# An antibody Fv against the PRC barrel domain of RimM

The starting design is an antibody Fv that sits against the loops and strands of the PRC barrel domain of ribosome maturation factor RimM from *Corynebacterium jeikeium*. All structures and binding effects described here are computed, not measured.

Target sequence: DDGFYDHELEGLTAYLLAPGTDLKGDEIQLGDLVGEVVAVEHTPAGQLLVILIDAESQLPTAGKEVLVPFRHQIVPVVDLEEEILVLTPPEGL

Starting design: VH: EVQLVQSGAEVKKPGESLKISCKGSGYNFDTSALGWVRQMPGKGLEWMGIILLLKDRIRYSPSFQGQVTISADKSISTAYLQWSSLKASDTAMYYCARYVWHLFNPLAIAYWGQGTLVTVSS VL: QSVLTQPPSVSGAPGQRVTISCTGSSSNIGAGFSVHWYQQLPGTAPKLLIYGNDNRASGVPDRFSGSKSGTSASLAITGLQSEDEADYYCQSYDGSLRAWVFGGGTKLTVL

Folding the sequences together gives this model.
Amino acid sequence: DDGFYDHELEGLTAYLLAPGTDLKGDEIQLGDLVGEVVAVEHTPAGQLLVILIDAESQLPTAGKEVLVPFRHQIVPVVDLEEEILVLTPPEGL
Amino acid sequence: EVQLVQSGAEVKKPGESLKISCKGSGYNFDTSALGWVRQMPGKGLEWMGIILLLKDRIRYSPSFQGQVTISADKSISTAYLQWSSLKASDTAMYYCARYVWHLFNPLAIAYWGQGTLVTVSS
Amino acid sequence: QSVLTQPPSVSGAPGQRVTISCTGSSSNIGAGFSVHWYQQLPGTAPKLLIYGNDNRASGVPDRFSGSKSGTSASLAITGLQSEDEADYYCQSYDGSLRAWVFGGGTKLTVL
Repeated sequence: DDGFYDHELEGLTAYLLAPGTDLKGDEIQLGDLVGEVVAVEHTPAGQLLVILIDAESQLPTAGKEVLVPFRHQIVPVVDLEEEILVLTPPEGL
Repeated sequence: EVQLVQSGAEVKKPGESLKISCKGSGYNFDTSALGWVRQMPGKGLEWMGIILLLKDRIRYSPSFQGQVTISADKSISTAYLQWSSLKASDTAMYYCARYVWHLFNPLAIAYWGQGTLVTVSS
Repeated sequence: QSVLTQPPSVSGAPGQRVTISCTGSSSNIGAGFSVHWYQQLPGTAPKLLIYGNDNRASGVPDRFSGSKSGTSASLAITGLQSEDEADYYCQSYDGSLRAWVFGGGTKLTVL
């Protein structure tokens, strides 16, 4: 969808967008560690990232795999050079 | 306001050690990415390495691996570049650089320190 | 020498358009890695000009633009002004070196 192969996304470390970040500003600040992308699922509606939530995370889903839609408003940063991506804080995560 | 303030100019002799510093303010240092860039007199910019504080990870350019040490002290929001044994060829301007993720984009250097001139001569 | 190749110098008259090329390879620009551009005015630290191939940094006039195609990138400056006289550097990531790399730099002279 955004021109990334599955293998480019697999292994990336996911971080939350820092609380209170004003997306009207262009600069992104990173918040808490979420986990690692372990797979990419393909659906008619688009790609879903399968993220294994870090076992020591403060999130209620710690140690579990969650599905995250791979869309700009949910994943505002993909950085293949530093091997990270940034997630907006979704409900239930 | 984001500021990167580097330590002052240094005049050294070959074989001496040196540690120069870069203090960051106006942003969250502990989750930031900060690197070092060399510029030899009359020459271009050379990427030396980066420290990703949020991952506790340091990466070096192959040209500088084993030649310098990058480190940081989060308690005082300061990054360092260090040589154990300077050479005359280390004479250069050294910039610290704060990398920023821009919306929908990977890292780019958005802020630069004022530079630290290091002169190594007999 | 440099992983990314730039012409050593470029010149133009006020009001004209100039371009500065940045030629890479399949291990960097050709692998899809972004290109950033920096301006270094005489005696000063560099500053970010263009990030992510074609996004202008804050405060950069719209007469500066960037583009990327294949293994190369280009910085264009239209309406050339005397204050544009500076050194310009491209930067990208090289997947084989696992390192950020700069071009060799281009000195722009305004005639």

Numbering is sequential along each chain. Antibody residues are marked VH or VL, and unmarked residues belong to the target.

CDR-H3 lies across the middle of the site, pairing with the target's backbone and covering a hydrophobic patch around Leu30, Val77 and Ile84. CDR-H2 rests beside it on Thr13 and Tyr15. Acidic groups flank this center: Asp26 and Glu27 form one edge, and Asp79, Glu81, Glu82 and Glu83 form another, met by both VH and VL.

Each candidate is made from, and compared with, the best design so far, called the template.

## The hydrophobic center and CDR-H2

VH Phe104Tyr, in CDR-H3, is predicted to be neutral. Either ring lies against His72 and Pro76, and the main-chain hydrogen bond to Pro76 persists. The added hydroxyl appears to contribute little, and the template keeps phenylalanine.

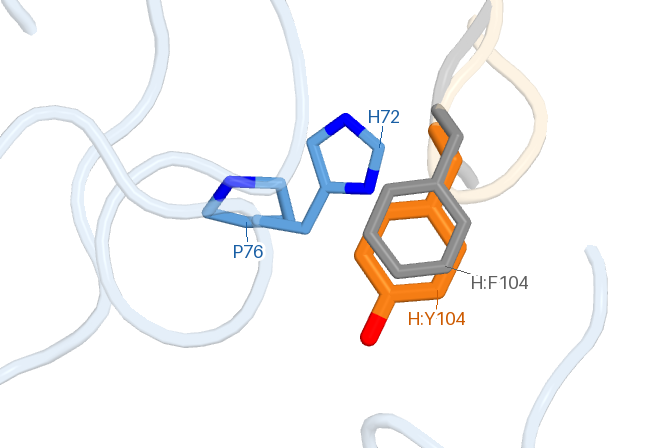
VH Phe104Tyr beside His72 and Pro76, with the old side chain in gray, the new one in orange and target residues in blue. Each close-up shows one of several predicted models, with close polar atoms joined by dashes; the text goes by what most predictions agree on, which may be fewer bonds.

VH Trp101Thr, in the same loop, is predicted to destabilize the complex severely. The tryptophan covers Leu30, Val77, Asp79 and Ile84, hydrogen-bonds to Asp79 and pairs its backbone with that of Ile28. With threonine, the Fv cannot be placed reliably on the target. So small a side chain probably leaves the patch unfilled, and tryptophan stays.

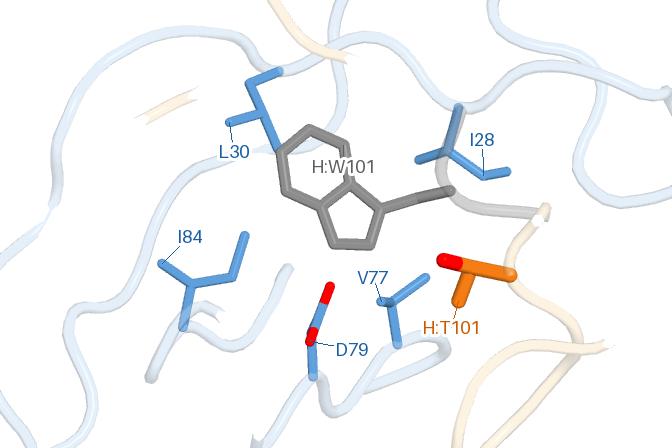
VH Trp101Thr with Ile28, Leu30, Val77, Asp79 and Ile84.

In CDR-H2, VH Arg59Lys is predicted to be tolerated. Lysine preserves the salt bridge to Glu82 and adds a hydrogen bond to the Glu81 backbone, without a net gain. Either cation seems to serve, and the template is unchanged.

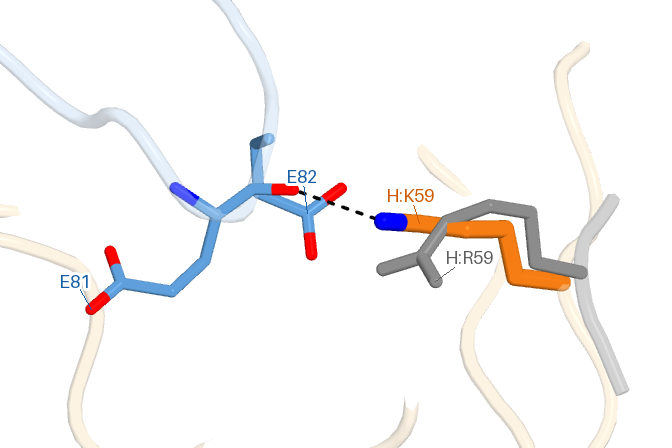
VH Arg59Lys beside Glu81 and Glu82.

The nearby mutation VH Lys55Phe is predicted to be highly damaging. Lysine lies along Thr13, Tyr15 and Ile84 on the target's strands, whereas the candidate has no dependable binding geometry. A rigid ring may fit poorly where a slender, flexible chain rests, and it also removes a positive charge facing an acidic protein. Lysine is retained.

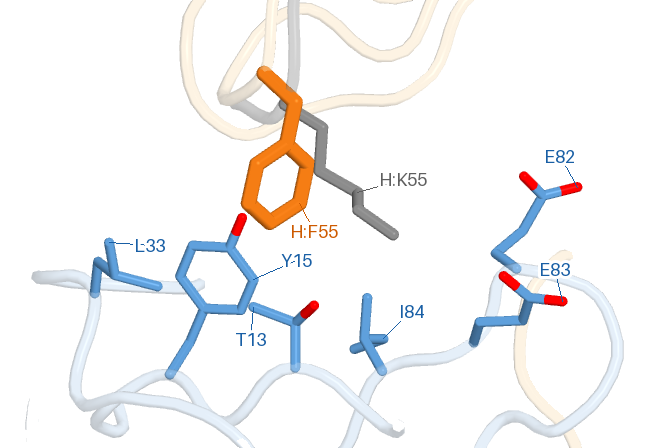
VH Lys55Phe, laid onto the template's pose, near Thr13, Tyr15 and Ile84.

## CDR-H3 along Pro76 to Glu81

VH Pro106Asp is predicted to be strongly deleterious. Proline sits against Asp79 and Glu81, and its replacement leaves the arrangement of the complex uncertain. Aspartate would bring a carboxylate up to these acids while freeing a backbone that proline restrains. Either effect could be responsible, and the mutation is dropped.

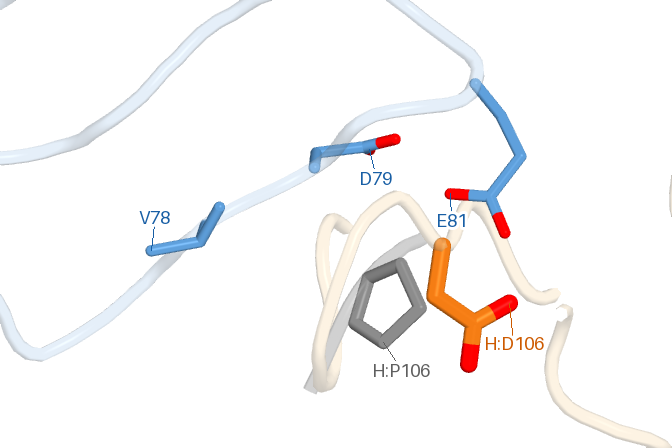
VH Pro106Asp, laid onto the template's pose, with Val78, Asp79 and Glu81.

The pair VH Asn105Gln/Pro106Ile is predicted to destabilize the complex greatly. In the template, VH Asn105 only grazes Pro76 and Val77, next to the proline's contacts with Asp79 and Glu81. The candidate yields no trustworthy placement and is set aside. Since it adds no charge, a need for proline's shape would fit both results at this position, although the glutamine may share the blame.

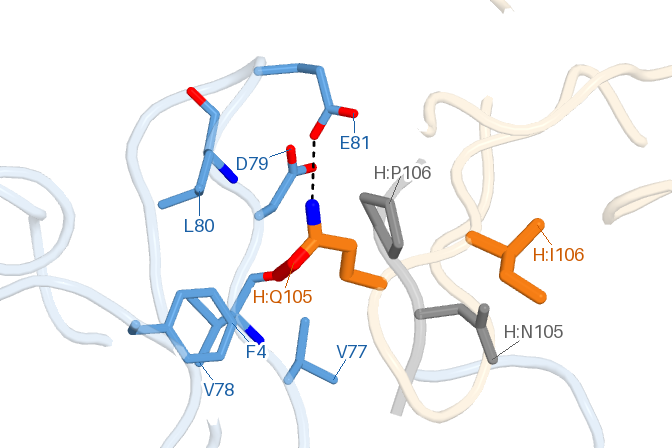
VH Asn105Gln/Pro106Ile near Phe4 and the stretch from Val77 to Glu81.

## The surfaces around Leu30 and Glu81

VH Leu54Phe/VL Tyr93Phe, which alters CDR-H2 and CDR-L3, is predicted to be beneficial. VH Phe54 meets Tyr15 and Leu30 as leucine does, and VL Phe93 stays against Glu81 without the hydroxyl. Elsewhere, VH Arg57 loses its salt bridge to Glu82. A broader aromatic face may cover the hydrophobic surface better, but this candidate cannot apportion the gain. Both mutations enter the template.

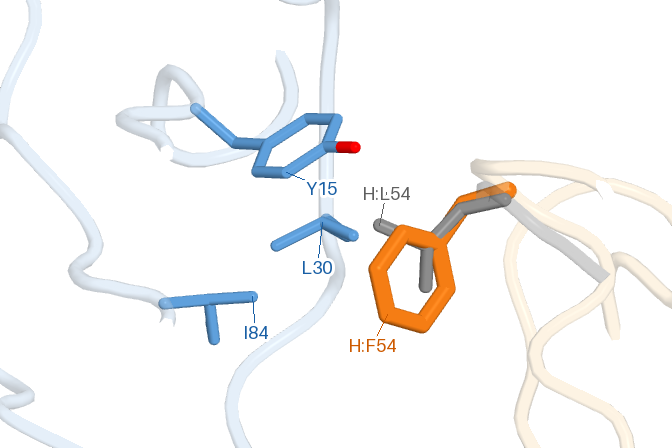
VH Leu54Phe with Tyr15, Leu30 and Ile84.

In CDR-H1, VH Thr31Tyr is predicted to stabilize the complex. Threonine scarcely reaches Leu30, whereas tyrosine lies over Leu30 and Gly31 and hydrogen-bonds to Asp32. Its length seems to bring more of this target loop into the interface. Other contacts shift too: VH Arg57 regains its salt bridge to Glu82, VH Leu103 meets Pro76, and the VL Ser34 backbone bonds to Glu81, while VH Leu52 leaves Glu82. This candidate becomes the template.

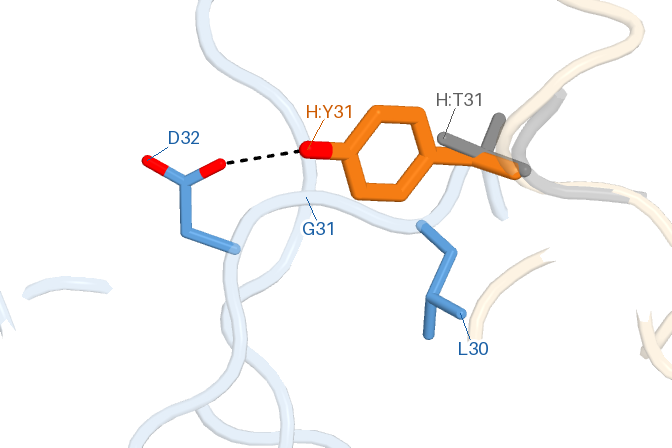
VH Thr31Tyr beside Leu30, Gly31 and Asp32.

VH Tyr31Thr/Lys55Glu is predicted to be severely damaging. It removes both the tyrosine that spans Leu30 to Asp32 and the lysine that now hydrogen-bonds to Thr13, and no reliable model of the complex results. Charge reversal near an acidic surface is a plausible cause, though its cost is mixed with that of losing the ring. Neither mutation is kept.

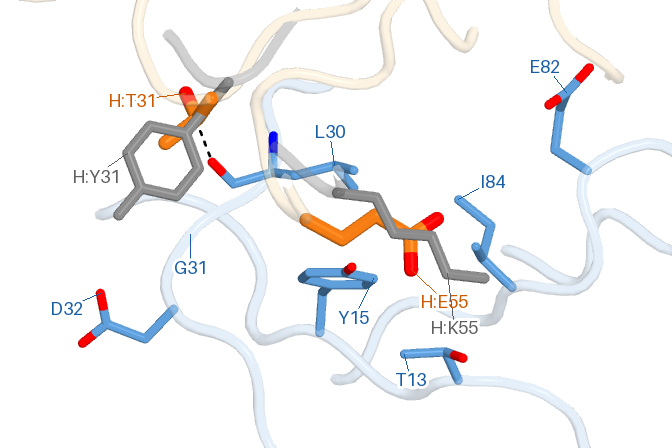
VH Tyr31Thr/Lys55Glu with Thr13, Tyr15, Leu30, Asp32 and Glu82.

## VL at the acidic loop

VL Ser34Glu, in CDR-L1, is predicted to destabilize the complex sharply. Serine bonds to Glu81 through its backbone, while the glutamate candidate has no well-defined position on the target. The new carboxylate is probably repelled by Glu81 and its acidic neighbors, and serine remains.

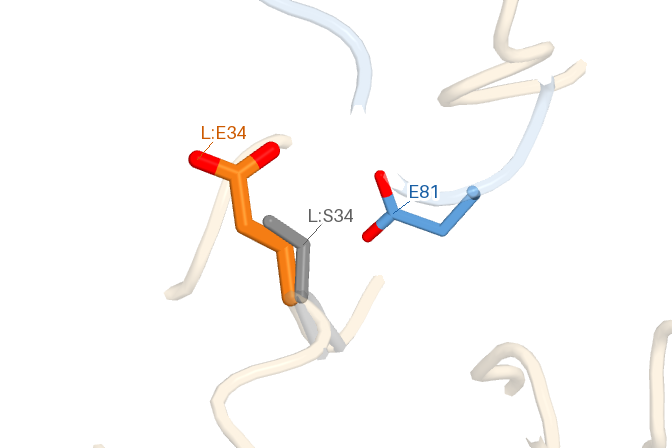
VL Ser34Glu, laid onto the template's pose, beside Glu81.

In CDR-L3, VL Trp100Lys is predicted to be highly advantageous. Tryptophan leans on Glu81 and hydrogen-bonds to Glu82, but lysine forms salt bridges with both. VH Arg59 also gains a hydrogen bond to the Glu81 backbone and a salt bridge to Glu83, while VH Pro106 and VL Ser34 lose their contacts with Glu81. Complementary charge appears to be worth more here than aromatic bulk, and the lysine is carried forward.

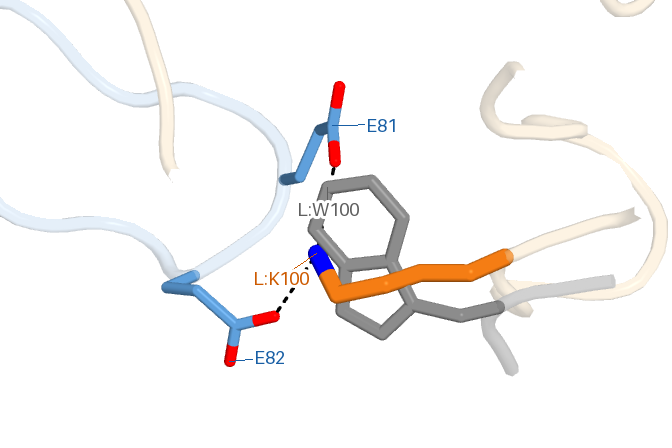
VL Trp100Lys with Glu81 and Glu82.

VL Phe93Arg, in the same loop, is predicted to be deleterious. Arginine still rests on Glu81 and adds a salt bridge to it, and VL Lys100 also settles against that residue. However, VL Arg98 loses its salt bridge to Glu83, VL Phe33 leaves Glu81, and VH Pro106 leaves Asp79. With Glu81 already paired, another cation may disturb more than it supplies. The template keeps phenylalanine.

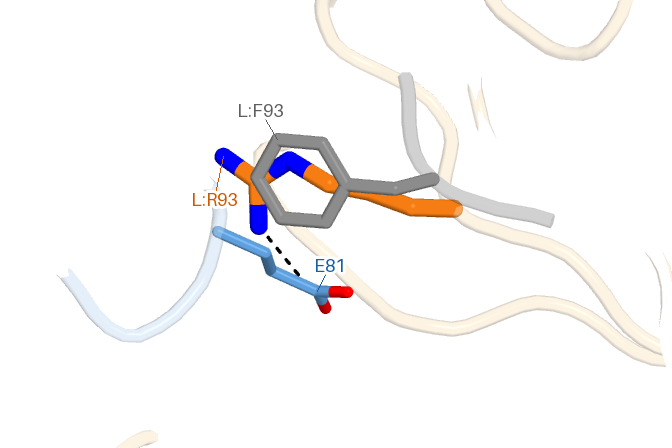
VL Phe93Arg beside Glu81.

## Contacts at Thr13 and from Asp79 to Glu82

Together, VH Lys55Ile/Leu107Tyr are predicted to destabilize the complex markedly. Isoleucine touches Tyr15 but cannot make lysine's hydrogen bond to Thr13. In CDR-H3, tyrosine keeps leucine's contact with Glu82 and adds a hydrogen bond to it, yet the backbone bond to Asp79 disappears. So do the VH Pro106 contact with Asp79 and the VH Arg59 salt bridge to Glu83.

New contacts from VH Tyr31 to Ala18 and Pro19, and from VL Arg98 to the Glu81 backbone, do not compensate. Loss of the lysine, displacement of CDR-H3 or both could explain the result, and the candidate is discarded.

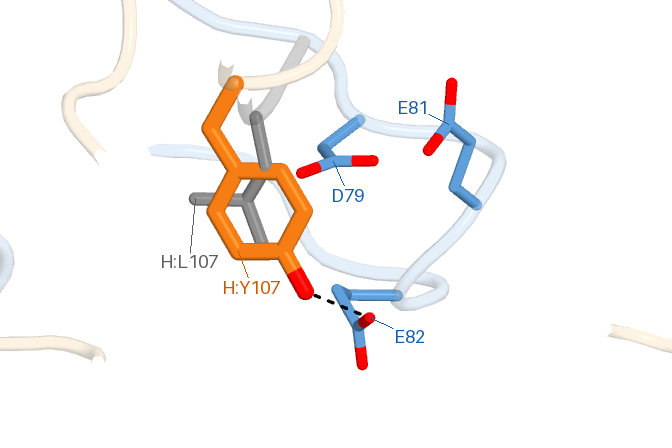
VH Leu107Tyr with Asp79, Glu81 and Glu82.

The CDR-L1 mutation VL Phe33His is predicted to be neutral. Phenylalanine lies against Glu81, which histidine only brushes, and VH Leu52 picks up a contact with Glu82. Close packing by this ring seems dispensable, though the template stays as it is.

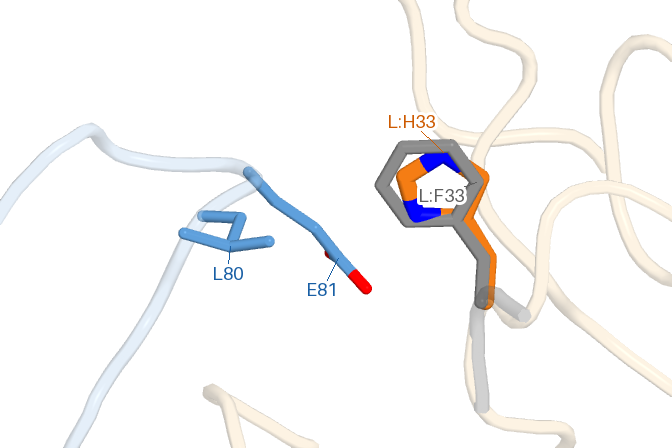
VL Phe33His near Leu80 and Glu81.

## CDR-H3 along Leu23 to Ile28

VH Tyr111Met is predicted to be tolerated. Tyrosine hydrogen-bonds to Glu27, whereas methionine makes no lasting contact with the target; VH Leu52 again meets Glu82. A hydrogen bond at the rim, where water can replace it, may be worth little. The mutation is not adopted.

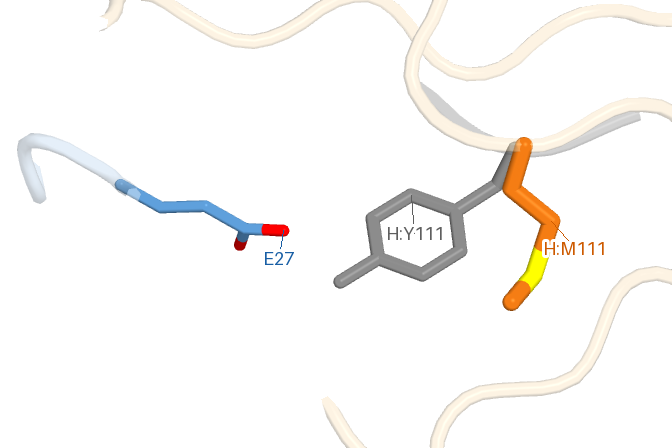
VH Tyr111Met beside Glu27.

The combination VH Leu103Pro/VL Phe93Tyr is predicted to leave stability about unchanged. Proline keeps leucine's contact with Leu23 and exchanges Pro76 for Ile28, while the restored tyrosine still lies on Glu81. The VH Arg59 salt bridge to Glu83 and the VH Pro106 contact with Asp79 are lost. The result hints that the hydroxyl at VL position 93 matters little, although opposing effects could cancel. The template stands.

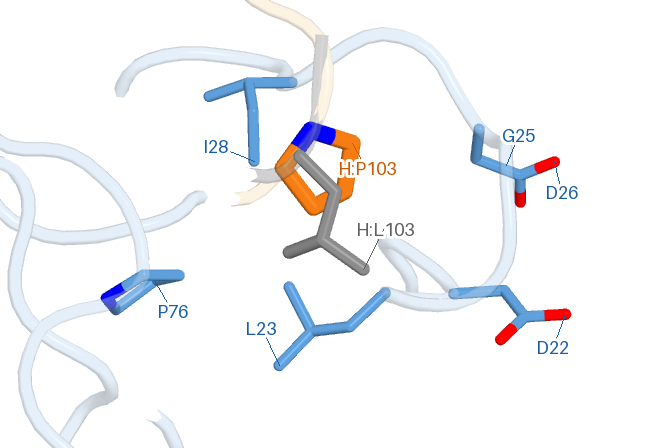
VH Leu103Pro with Leu23, Asp26, Ile28 and Pro76.

VH Tyr31Thr/His102Tyr is predicted to be neutral overall. In this template VH Tyr31 rests on Gly31, and threonine merely skims Leu30. Conversely, VH His102 only grazes Asp26, Glu27, Ile28 and Val77, whereas tyrosine lies against Asp26 and Glu27. VH Leu52 also gains contact with Glu82. One ring may make up for the other, and neither mutation is kept. That threonine is tolerated here suggests, without proof, that VH Lys55Glu does most of the damage in the earlier pair.

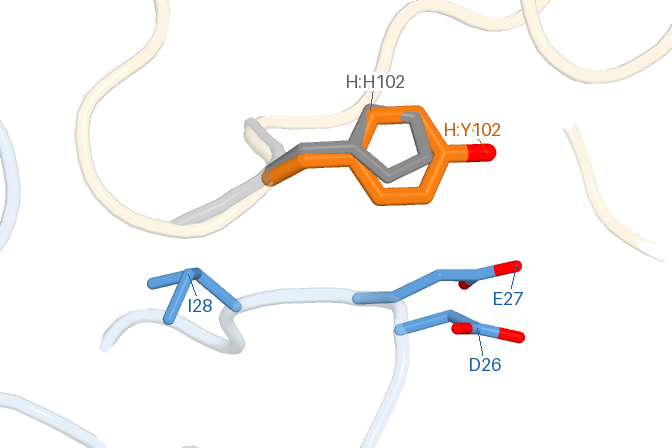
VH His102Tyr beside Asp26, Glu27 and Ile28.

## The interface as a whole

The best design carries VH Thr31Tyr/Leu54Phe and VL Tyr93Phe/Trp100Lys. It is predicted to form a far more stable complex than the starting design, and its interface is modelled with confidence.

Final design: VH: EVQLVQSGAEVKKPGESLKISCKGSGYNFDYSALGWVRQMPGKGLEWMGIILLFKDRIRYSPSFQGQVTISADKSISTAYLQWSSLKASDTAMYYCARYVWHLFNPLAIAYWGQGTLVTVSS VL: QSVLTQPPSVSGAPGQRVTISCTGSSSNIGAGFSVHWYQQLPGTAPKLLIYGNDNRASGVPDRFSGSKSGTSASLAITGLQSEDEADYYCQSFDGSLRAKVFGGGTKLTVL

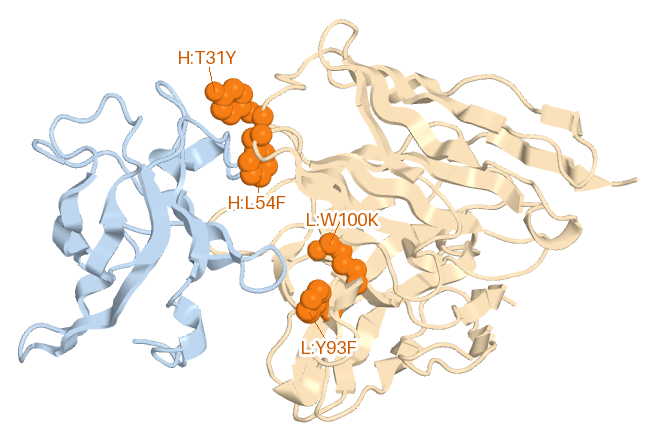
The whole final complex, with the target in pale blue, the Fv in pale orange and side chains that differ from the start as orange spheres.

At the center, the predictions favor a large aromatic anchor: VH Trp101 over Ile28, Leu30, Val77 and Ile84. Around it, they favor a CDR-H3 that keeps VH Pro106 and its backbone hydrogen bonds to Ile28, Pro76 and Asp79. Aromatic residues also suit the Leu30 side, clearly for VH Tyr31 and more tentatively for VH Phe54, which is tested only in a pair.

Toward Glu81, Glu82 and Glu83, they favor well-placed cations, notably VL Lys100, alongside VH Arg57, VL Arg98 and either arginine or lysine at VH position 59. Charge alone is not enough, since VL position 93 fares better with an aromatic ring than with arginine. Lysine is preferred at VH position 55, beside Thr13, where every candidate that replaces it fares much worse.

The changes to avoid, by these predictions, are shrinking the tryptophan anchor, replacing VH Pro106 or VH Lys55, and adding carboxylates near the acidic loop. There appears to be more latitude at VH positions 103, 104 and 111 and at VL position 33.